# An antibody Fv against an Arthrobacter DUF2384 protein

The target is a DUF2384 domain-containing protein from an unclassified Arthrobacter, possibly just one domain of it: MSDGPEVIAQRLLTLLGDDVVAALLDVSTGEPGRWAIGQEVPNEEYLVKLADLDTLAGHLRTAFTPAQARLWLEGHDAHLNDRPIDVYRREGSAAVIEAIRAHEQGAFA

The starting binder is an antibody Fv with heavy and light variable domains: VH: QVQLKESGPGLVAPSQSLSITCTVSGFSLTRYAVHWVRQPPGKGLEWLGVINIRGKEQYNSALMSRLSINRDNSKSQVFLKLNSLQTDDTAIYYCARPSKSHGSSFSYWGQGTLVTVSA VL: DIQMTQSPASLSASVGETVTITCRASENVYDELAWYQHKQGKSPQLLVYNANKLAEGVPSRFSGSGSGTQFSLKINSLQPEDFGSYYCQHLYYPVDTFGGGTKLEIK

Modelled complex:
């Protein structure tokens, strides 16, 4: 049914790159890449975090190019009054997804 | 109790092939990659390659034309094969496994097996 | 493959002294750097992982630092059991490489 951690990690790295994925998950920079090529298996906690981040990545792909997504995550967002990457680390995907939707609506206004 | 143990031929003639078996216990080859490292006499450690949890290999590019790594999950064994041996392939050969708690660093090593390539 | 240049190749020091060994990567390996101690007749032992994190059971006189392409291992207050060889290793996938090693001799 769902993609395994290797496929999820590969997808995330393609969109966001090593630095950003590792920062979002609060792991060492090489860890998502090692998951992506099967040199390591994420533990249960990180399987859940990967799935959650993959949900966010789906929304990022809809709203941004890869370059824009990386810049947006690391910059200051007015809806969040914070950096999306920092909000994600604290609260997970839900608040960040809401901010993406606000960004899309504001672009139209 | 994670353990790795290398078993090799000891002495091999030049131009022949080297085969070394790493027998593991305390973990599954579908859960951890296994790496190969060697140390020639009087020289440093040299990483040779890895077989990942899906059975796919990556090799040191200097040796990749002569190396192959295979495994048999049901026997808990990983195999190193090095073809076209030369005398400078003489080394202690190790297999090693990453630690989950220390990322990809090698916390578990076999005791090593000496292979001498000599006419 | 990323090349690791380790220096010095050999080093002599007295018990109680502090020594520093360095390692340079040819490309950015971030913090994916480990240090090993290797004594003759034994398997290598992990000392430091992720550049600056001490492995379990390793005395606090060992410490690692650095990121990117420049890394150091520091051994404070050398003890007789610290003689041997030391290796850095980058672990930034997919291919690993070791530094050339440093032989530490106690005077």
């Amino acid at each position: 049914m769902s993609d395994g951690p290797e496929v999820i990690a590969q997808r995330l790295l393609t969109l966001l790159g090593d630095d950003v994925v590792a920062a979002l998950l609060d792991v060492s920079t090489g860890e998502p890449g090692r998951w992506a090529i099967g040199q390591e298996v994420p533990n249960e906690e990180y399987l859940v975090k990967l799935a959650d981040l993959d949900t966010l990545a789906g929304h990022l792909r809809t709203a941004f190019t890869p370059a824009q997504a990386r810049l947006w995550l690391e910059g200051h967002d007015a809806h969040l009054n914070d950096r999306p990457i920092d909000v994600y680390r604290r609260e997970g995907s839900a608040a960040v997804i809401e901010a993406i939707r606000a960004h899309e609506q504001g672009a139209f206004a | 109790q994670v353990q790795l143990k290398e078993s090799g031929p000891g002495l091999v003639a030049p131009s022949q092939s080297l085969s070394i078996t790493c027998t593991v216990s305390g973990f599954s080859l579908t859960r951890y990659a296994v790496h190969w490292v060697r140390q020639p006499p009087g020289k440093g450690l040299e990483w040779l390659g890895v077989i990942n949890i899906r059975g796919k290999e990556q090799y040191n590019s200097a040796l990749m034309s002569r190396l192959s790594i295979n495994r048999d999950n049901s026997k808990s064994q990983v195999f190193l094969k090095l073809n076209s041996l030369q005398t400078d392939d003489t080394a202690i050969y190790y297999c090693a496994r990453p630690s989950k708690s220390h990322g990809s660093s090698f916390s578990y090593w076999g005791q090593g097996t000496l292979v001498t390539v000599s006419a | 493959d990323i090349q690791m240049t380790q220096s010095p190749a050999s080093l002599s020091a007295s018990v109680g002294e502090t020594v520093t060994i360095t390692c340079r990567a040819s490309e950015n390996v971030y913090d994916e750097l480990a240090w090993y101690q290797h004594k003759q007749g034994k398997s290598p032992q992990l000392l430091v992982y992720n550049a600056n994190k001490l492995a379990e059971g390793v005395p606090s006189r060992f410490s690692g630092s650095g990121s990117g392409t420049q890394f150091s291992l520091k051994i404070n207050s050398l003890q007789p059991e610290d003689f041997g060889s030391y290796y850095c290793q980058h672990l930034y996938y997919p291919v690993d490489t070791f530094g050339g090693g440093t032989k530490l001799e106690i005077k």

The site combines helical target residues, including E6, D18, G30, R34 and I37, with loop residues S28, T29 and G38 to V41. Initially, the light chain faces the stretch around D18, S28 and R34, while heavy CDR-H2 lies against G38 and reaches E6. Binder residues are labelled heavy or light and numbered sequentially along each chain; unlabelled residues are the target's.

Every structure and binding outcome here is computed, and none is measured. Each variant is built on and compared with the reference, the best design so far.

## Light Y30Q/Y93R

Light Y30 packs against D19 and T29 and hydrogen-bonds to D19. Light Y93 hydrogen-bonds to D18 and rests against D18, G33 and I37. With glutamine and arginine in their places, the variant is predicted to bind far worse and has no reliable placement. Both replacements are polar, but probably cannot reproduce the flat packing surface of a ring.

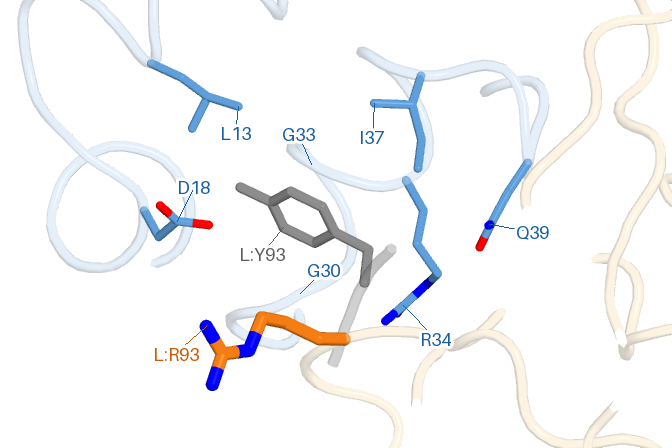
Light Y93R, laid onto the reference pose near D18, G33 and I37, with the old side chain gray, the new one orange and target residues blue. Here and below, any dashes link polar atoms that lie close in one sampled model; the text counts only contacts that most of the models share.

## Heavy G103Y with light D31N

Heavy G103 only grazes E40, and light D31 has little contact with S28 and T29. Adding a ring at one and removing the charge at the other is predicted to diminish binding. The pose becomes uncertain. Tyrosine might crowd CDR-H3 or restrict a bend that glycine permits, though either mutation could be responsible.

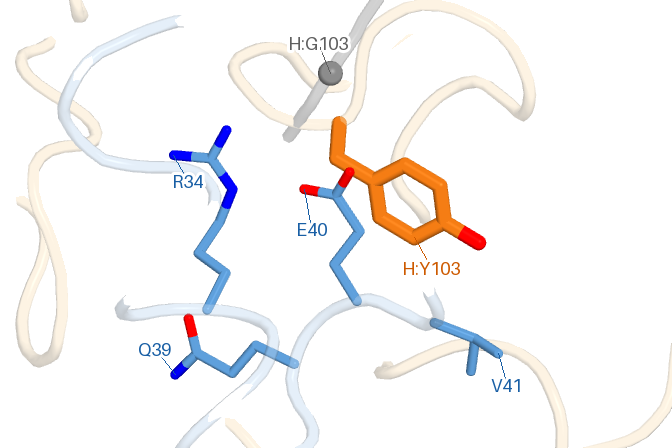
Heavy G103Y near target R34, Q39 and E40.

## Heavy K100P/S104G

Both mutations lie in CDR-H3, where heavy K100 brushes V41 and heavy S104 packs against R34. The modelled interaction gets much stronger, and this variant becomes the reference.

Heavy P100 packs against E40, while heavy G104 only skims R34 and E40. The backbone of heavy G103 gains a hydrogen bond to R34, although heavy R54 loses its packing against E6. Proline restricts a backbone and glycine frees it, so together they may let the loop settle closer to the target. Their separate contributions are unknown.

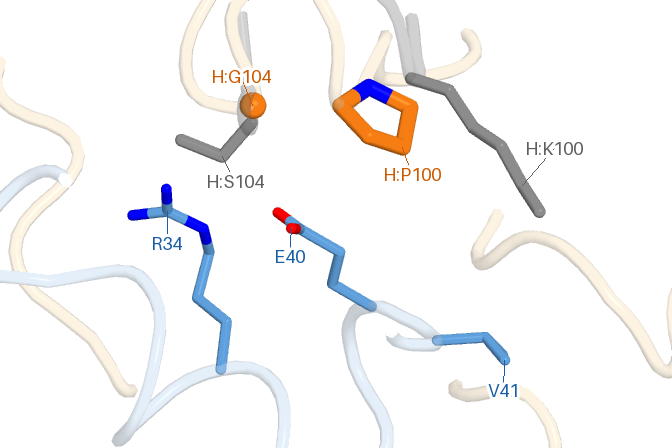
Heavy K100P and S104G beside target R34, E40 and V41.

## Heavy V50I/I53L

In CDR-H2, heavy V50 scarcely reaches Q39. Heavy I53 packs against G38 and V41 and shares a backbone-to-backbone hydrogen bond with G38. This conservative pair of mutations ranks lower.

Heavy I50 now packs against Q39, and heavy L53 adds E40 to the old contacts, but heavy A33 loses its packing with Q39. The reshaped side chains may disturb an existing fit, though the contacts do not clearly explain the decline.

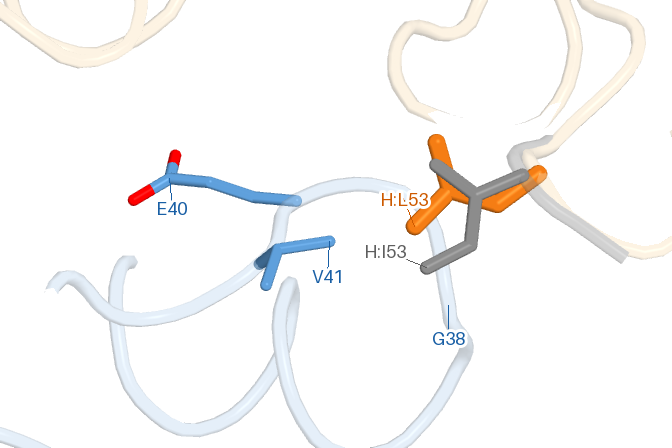
Heavy I53L beside target G38, E40 and V41.

## Light Y30D/E32L

In the current reference, light Y30 lies against T29. Light E32 forms a salt bridge with R34, packs against G30 and hydrogen-bonds to S28 and the backbones of T29 and G30. Predicted binding is far worse with aspartate and leucine, and no dependable pose emerges. Leucine's side chain can make none of those polar bonds, a plausible cause, although a ring is lost too.

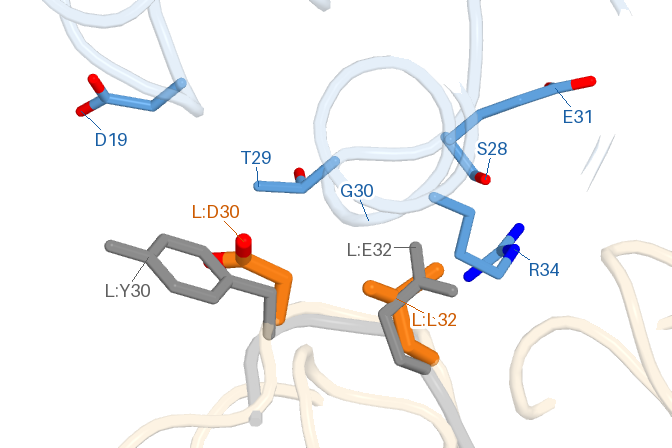
Light Y30D and E32L, laid onto the reference pose near S28, T29, G30 and R34.

## Heavy Q58Y

Heavy Q58 sits at the margin of the interface, just touching Q39. Tyrosine here is predicted to diminish binding sharply, leaving the arrangement of the complex unresolved. The loss belongs to this one mutation, yet so faint an original contact does not explain it. A rigid ring may not fit beside Q39.

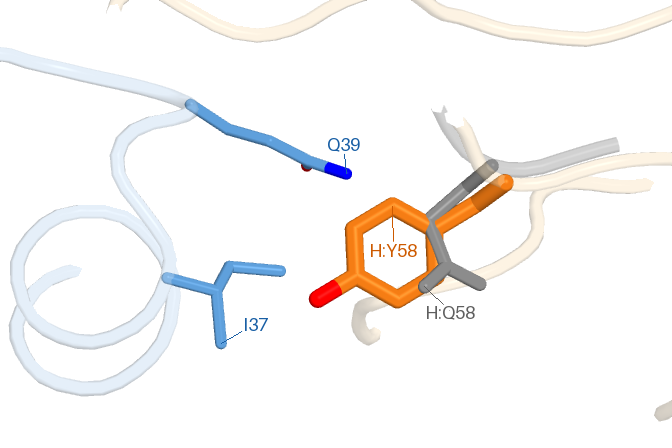
Heavy Q58Y near target I37 and Q39.

## Heavy G104E with light Y93H

Heavy G104 lies lightly against R34 and E40, while light Y93 bridges D18, G33 and I37. The variant carrying glutamate and histidine ranks far lower and cannot be placed with confidence. Glutamate could pair with R34 in principle, but also brings bulk and negative charge near E40. Histidine keeps a ring but may fall short of D18.

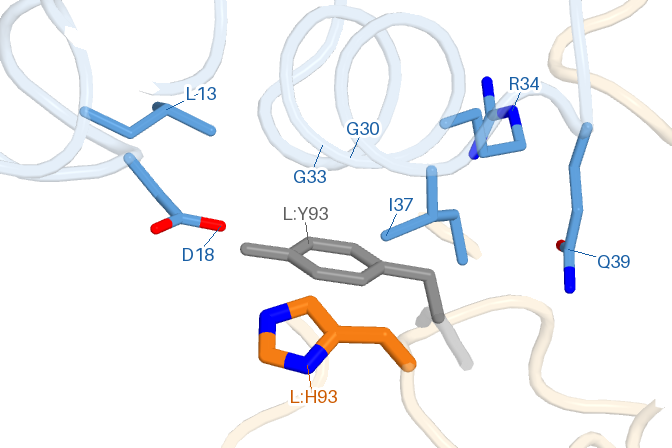
Light Y93H, laid onto the reference pose near D18, G33 and I37.

## Light D31N/Y93L

Light D31, marginal to S28 and T29, becomes asparagine, and light Y93, the partner of D18, G33 and I37, becomes leucine. The modelled interaction gets much weaker, with no trustworthy pose. Leucine is hydrophobic but cannot hydrogen-bond to D18 through its side chain. Light D31N has now accompanied two losses, so it may also contribute.

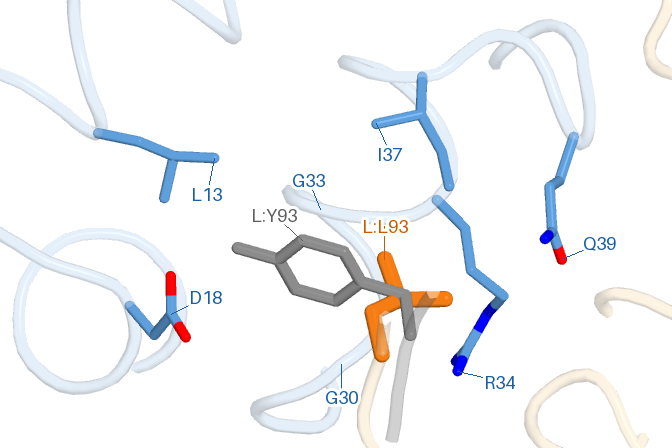
Light Y93L near target D18, G33 and I37.

## Heavy N52A/I53N

Heavy N52 hydrogen-bonds to the I37 backbone and packs against G38 and Q39, while heavy I53 covers G38 and V41. With alanine and asparagine, the Fv is predicted to bind far worse. Its position is unsettled. The likely cost is packing: alanine fills less space, and asparagine puts a polar amide against hydrophobic V41.

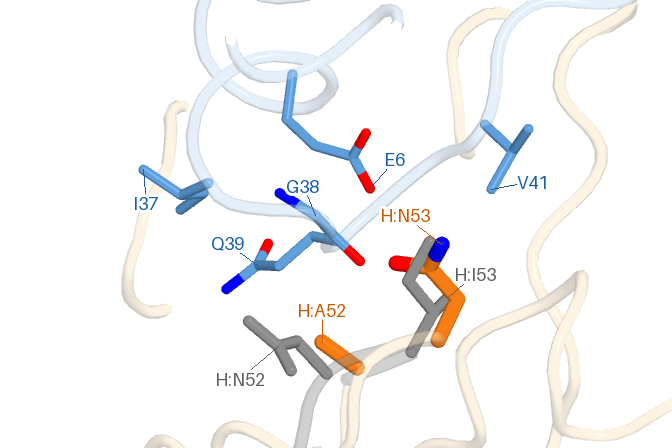
Heavy N52A and I53N near target I37, G38, Q39 and V41.

## Heavy N52G with light Y93A

These mutations strip back two side chains that approach I37: heavy N52, which also meets G38 and Q39, and light Y93, which also meets D18 and G33. The variant ranks far below the reference and yields no credible pose. Such small replacements probably leave gaps under both chains.

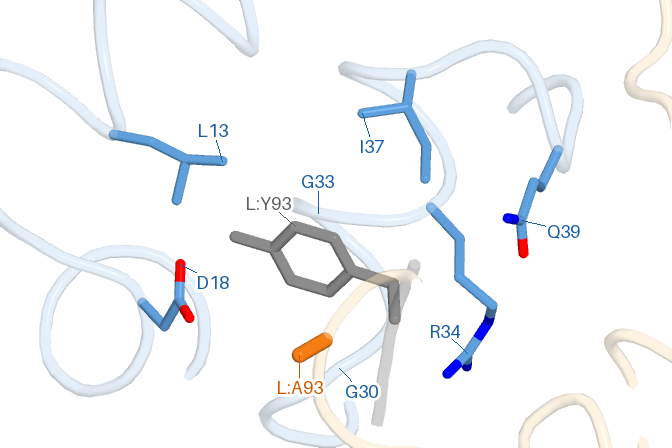
Light Y93A near target D18, G33 and I37.

## Light N50I/Y93F

Light N50 in CDR-L2 makes only glancing contact with S28. Light Y93 uses both its ring and its hydroxyl around D18, G33 and I37. Isoleucine and phenylalanine together are predicted to diminish binding greatly, and the pose is indeterminate. Phenylalanine lacks only the hydroxyl, suggesting that the bond to D18 matters, but a hydrophobic group beside S28 could be costly as well.

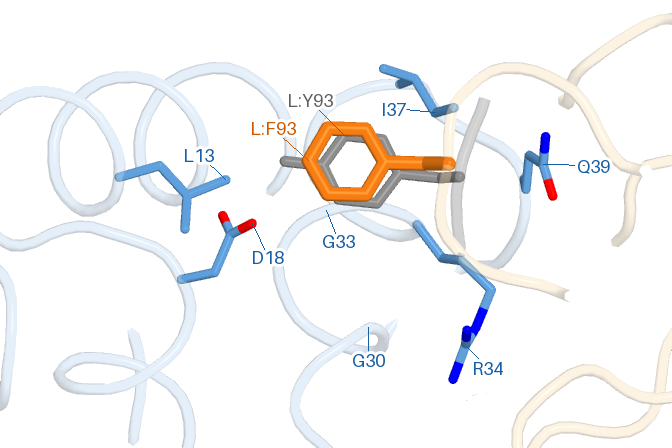
Light Y93F near target D18, G33 and I37.

## Light Y30R/Y93R

Arginines replace light Y30, which rests on T29, and light Y93, which bonds to D18 and lies across G33 and I37. The modelled interaction gets far weaker, again without a reliable pose. Positive charge looks suitable near acidic D18 and D19, but apparently does not make up for the two rings.

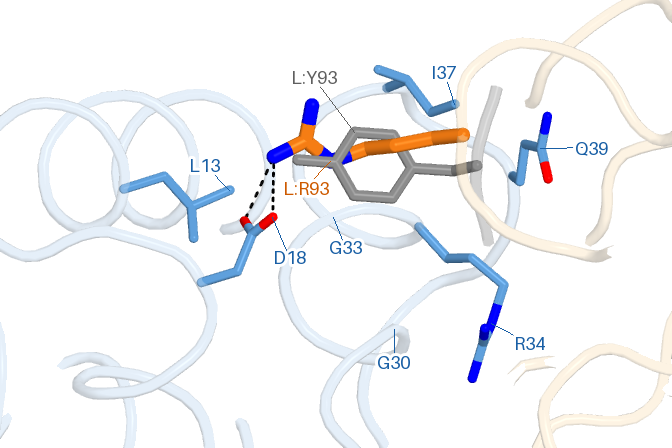
Light Y93R near target D18, G33 and I37.

## Light D31E

Light D31 hardly reaches S28 and T29, and glutamate extends it by one methylene while keeping its charge. The mutation is predicted to boost binding and is carried into the new reference.

Light E31 packs against S28 and hydrogen-bonds to both the backbone and side chain of T29. Its neighbour, light E32, also gains packing against S28. The extra length probably brings the carboxylate within reach of donors that aspartate misses.

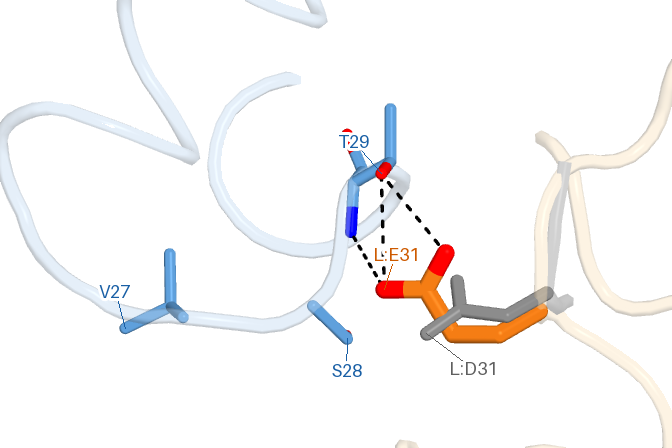
Light D31E beside target V27, S28 and T29.

## Light L91T/D96Y

In CDR-L3, light L91 hydrogen-bonds to R34 through its backbone, and light D96 has no persistent target contact. With threonine and tyrosine, the variant is predicted to bind better and takes over as the reference.

Light T91 keeps the backbone bond, while light Y96 packs against Q39 and hydrogen-bonds to it. Light Y93 gains contact with G30, and the heavy S101 backbone bonds to E40 as heavy P100 loses its packing there. The new partner for Q39 is an attractive explanation, but neither mutation is tested alone.

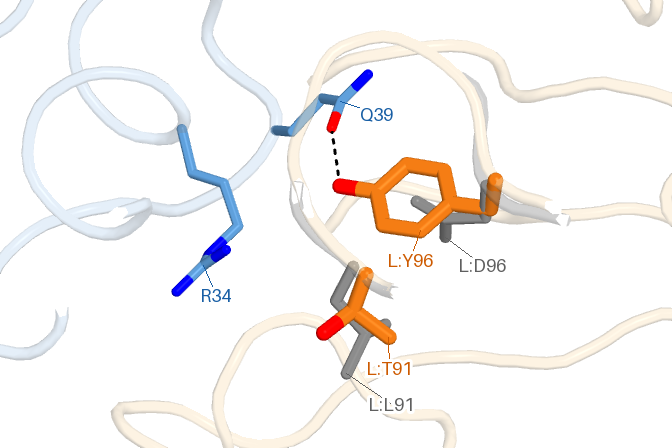
Light L91T and D96Y beside target R34 and Q39.

## Light T91F/Y92L

Light T91 holds R34 by its backbone, and light Y92 hydrogen-bonds to D18 while packing against T29 and G30. Substituting phenylalanine and leucine makes the modelled interaction weaker.

Light F91 retains the R34 bond, but light L92 loses D18 and T29 and merely brushes G30. The bond from heavy S101 to E40 and the contact of light Y93 with G30 also disappear. Added packing by heavy P100 on E40 and light E32 on T29 evidently does not compensate. Losing the tyrosine seems the likelier cause, though the bulk of light F91 may contribute.

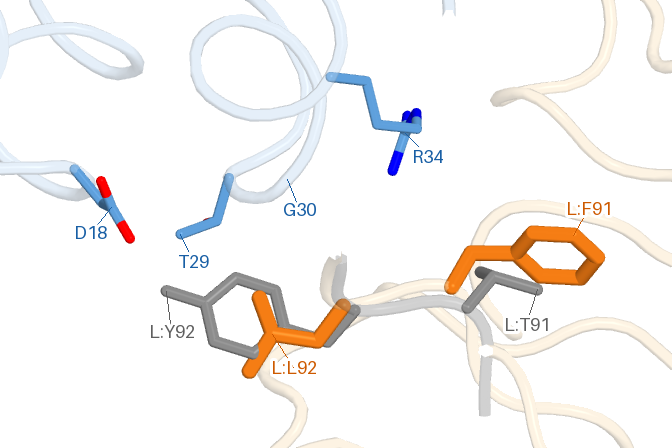
Light T91F and Y92L beside target D18, T29, G30 and R34.

## Heavy N52D

Heavy N52 bonds to the I37 backbone and packs against G38 and Q39; aspartate has a similar shape but no side-chain donor. The variant ranks about level with the reference, which is retained.

Heavy D52 loses the hydrogen bond and keeps the packing, while light Y93 gains contact with R34. Considered alongside the paired alanine and glycine variants, this suggests that filling the space matters more than that bond.

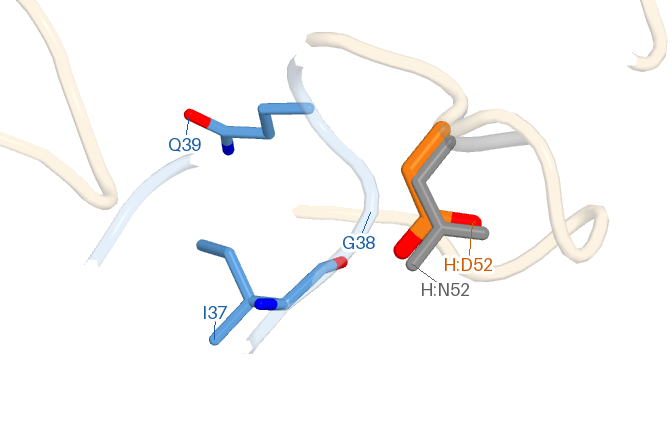
Heavy N52D beside target I37, G38 and Q39.

## Heavy G104I with light E32H

Heavy G104 just meets R34 and E40, and light E32 ties R34 to the stretch from S28 to G30. With isoleucine and histidine, the Fv is predicted to bind far worse and finds no convincing pose. Histidine cannot replace the negative charge facing R34, and isoleucine may crowd a position suited to a small residue.

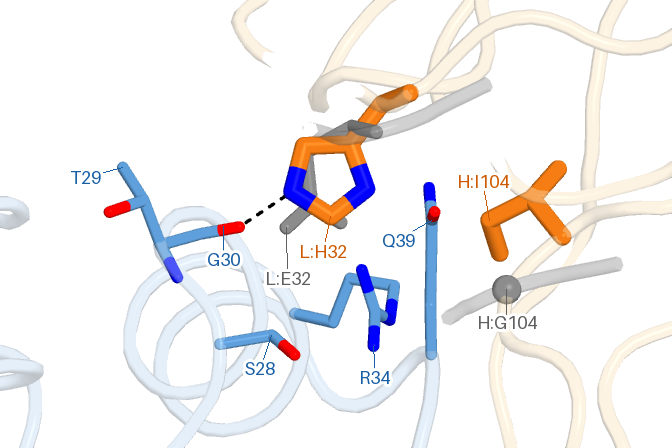
Heavy G104I and light E32H near target S28, T29, G30 and R34.

## The resulting design

The best design carries heavy K100P/S104G and light D31E/L91T/D96Y. It is predicted to bind far better than the starting Fv, with a confidently modelled interface.

Its sequence is: VH: QVQLKESGPGLVAPSQSLSITCTVSGFSLTRYAVHWVRQPPGKGLEWLGVINIRGKEQYNSALMSRLSINRDNSKSQVFLKLNSLQTDDTAIYYCARPSPSHGGSFSYWGQGTLVTVSA VL: DIQMTQSPASLSASVGETVTITCRASENVYEELAWYQHKQGKSPQLLVYNANKLAEGVPSRFSGSGSGTQFSLKINSLQPEDFGSYYCQHTYYPVYTFGGGTKLEIK

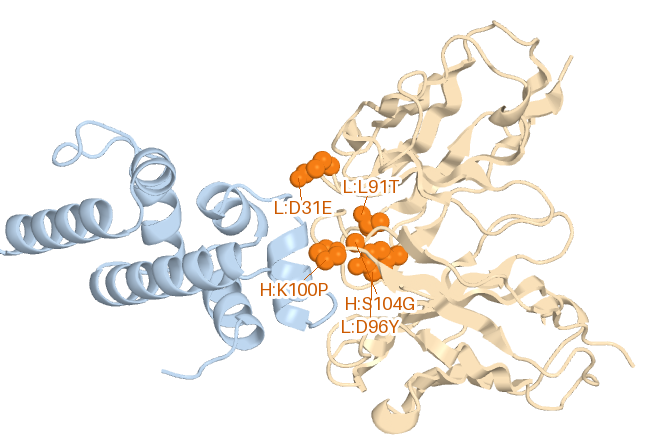
The final complex, with the target pale blue, the binder pale orange and side chains that differ from the start as orange spheres.

## What this target wants

The predictions favor glutamates at light positions 31 and 32, the first reaching T29 and the second joining S28, T29 and G30 to a salt bridge with R34. They also favor tyrosines that both pack and hydrogen-bond: light Y92 and Y93 at D18, and light Y96 at Q39. Light Y30 adds packing against T29. Every variant replacing light Y30, E32 or Y93 ranks far lower, although each also carries a second mutation.

On the heavy chain, the models favor an asparagine-sized residue at 52 and isoleucine at 53 against G38 and V41, with heavy R54 paired to E6. In CDR-H3, proline at 100 with glycines at 103 and 104 accompanies backbone bonds to R34 and E40.

The predictions disfavor bulk at heavy 58 and, less conclusively, at heavy 103 and 104. They also argue against swapping the interface tyrosines for charged or purely hydrophobic side chains, or removing the acid opposite R34.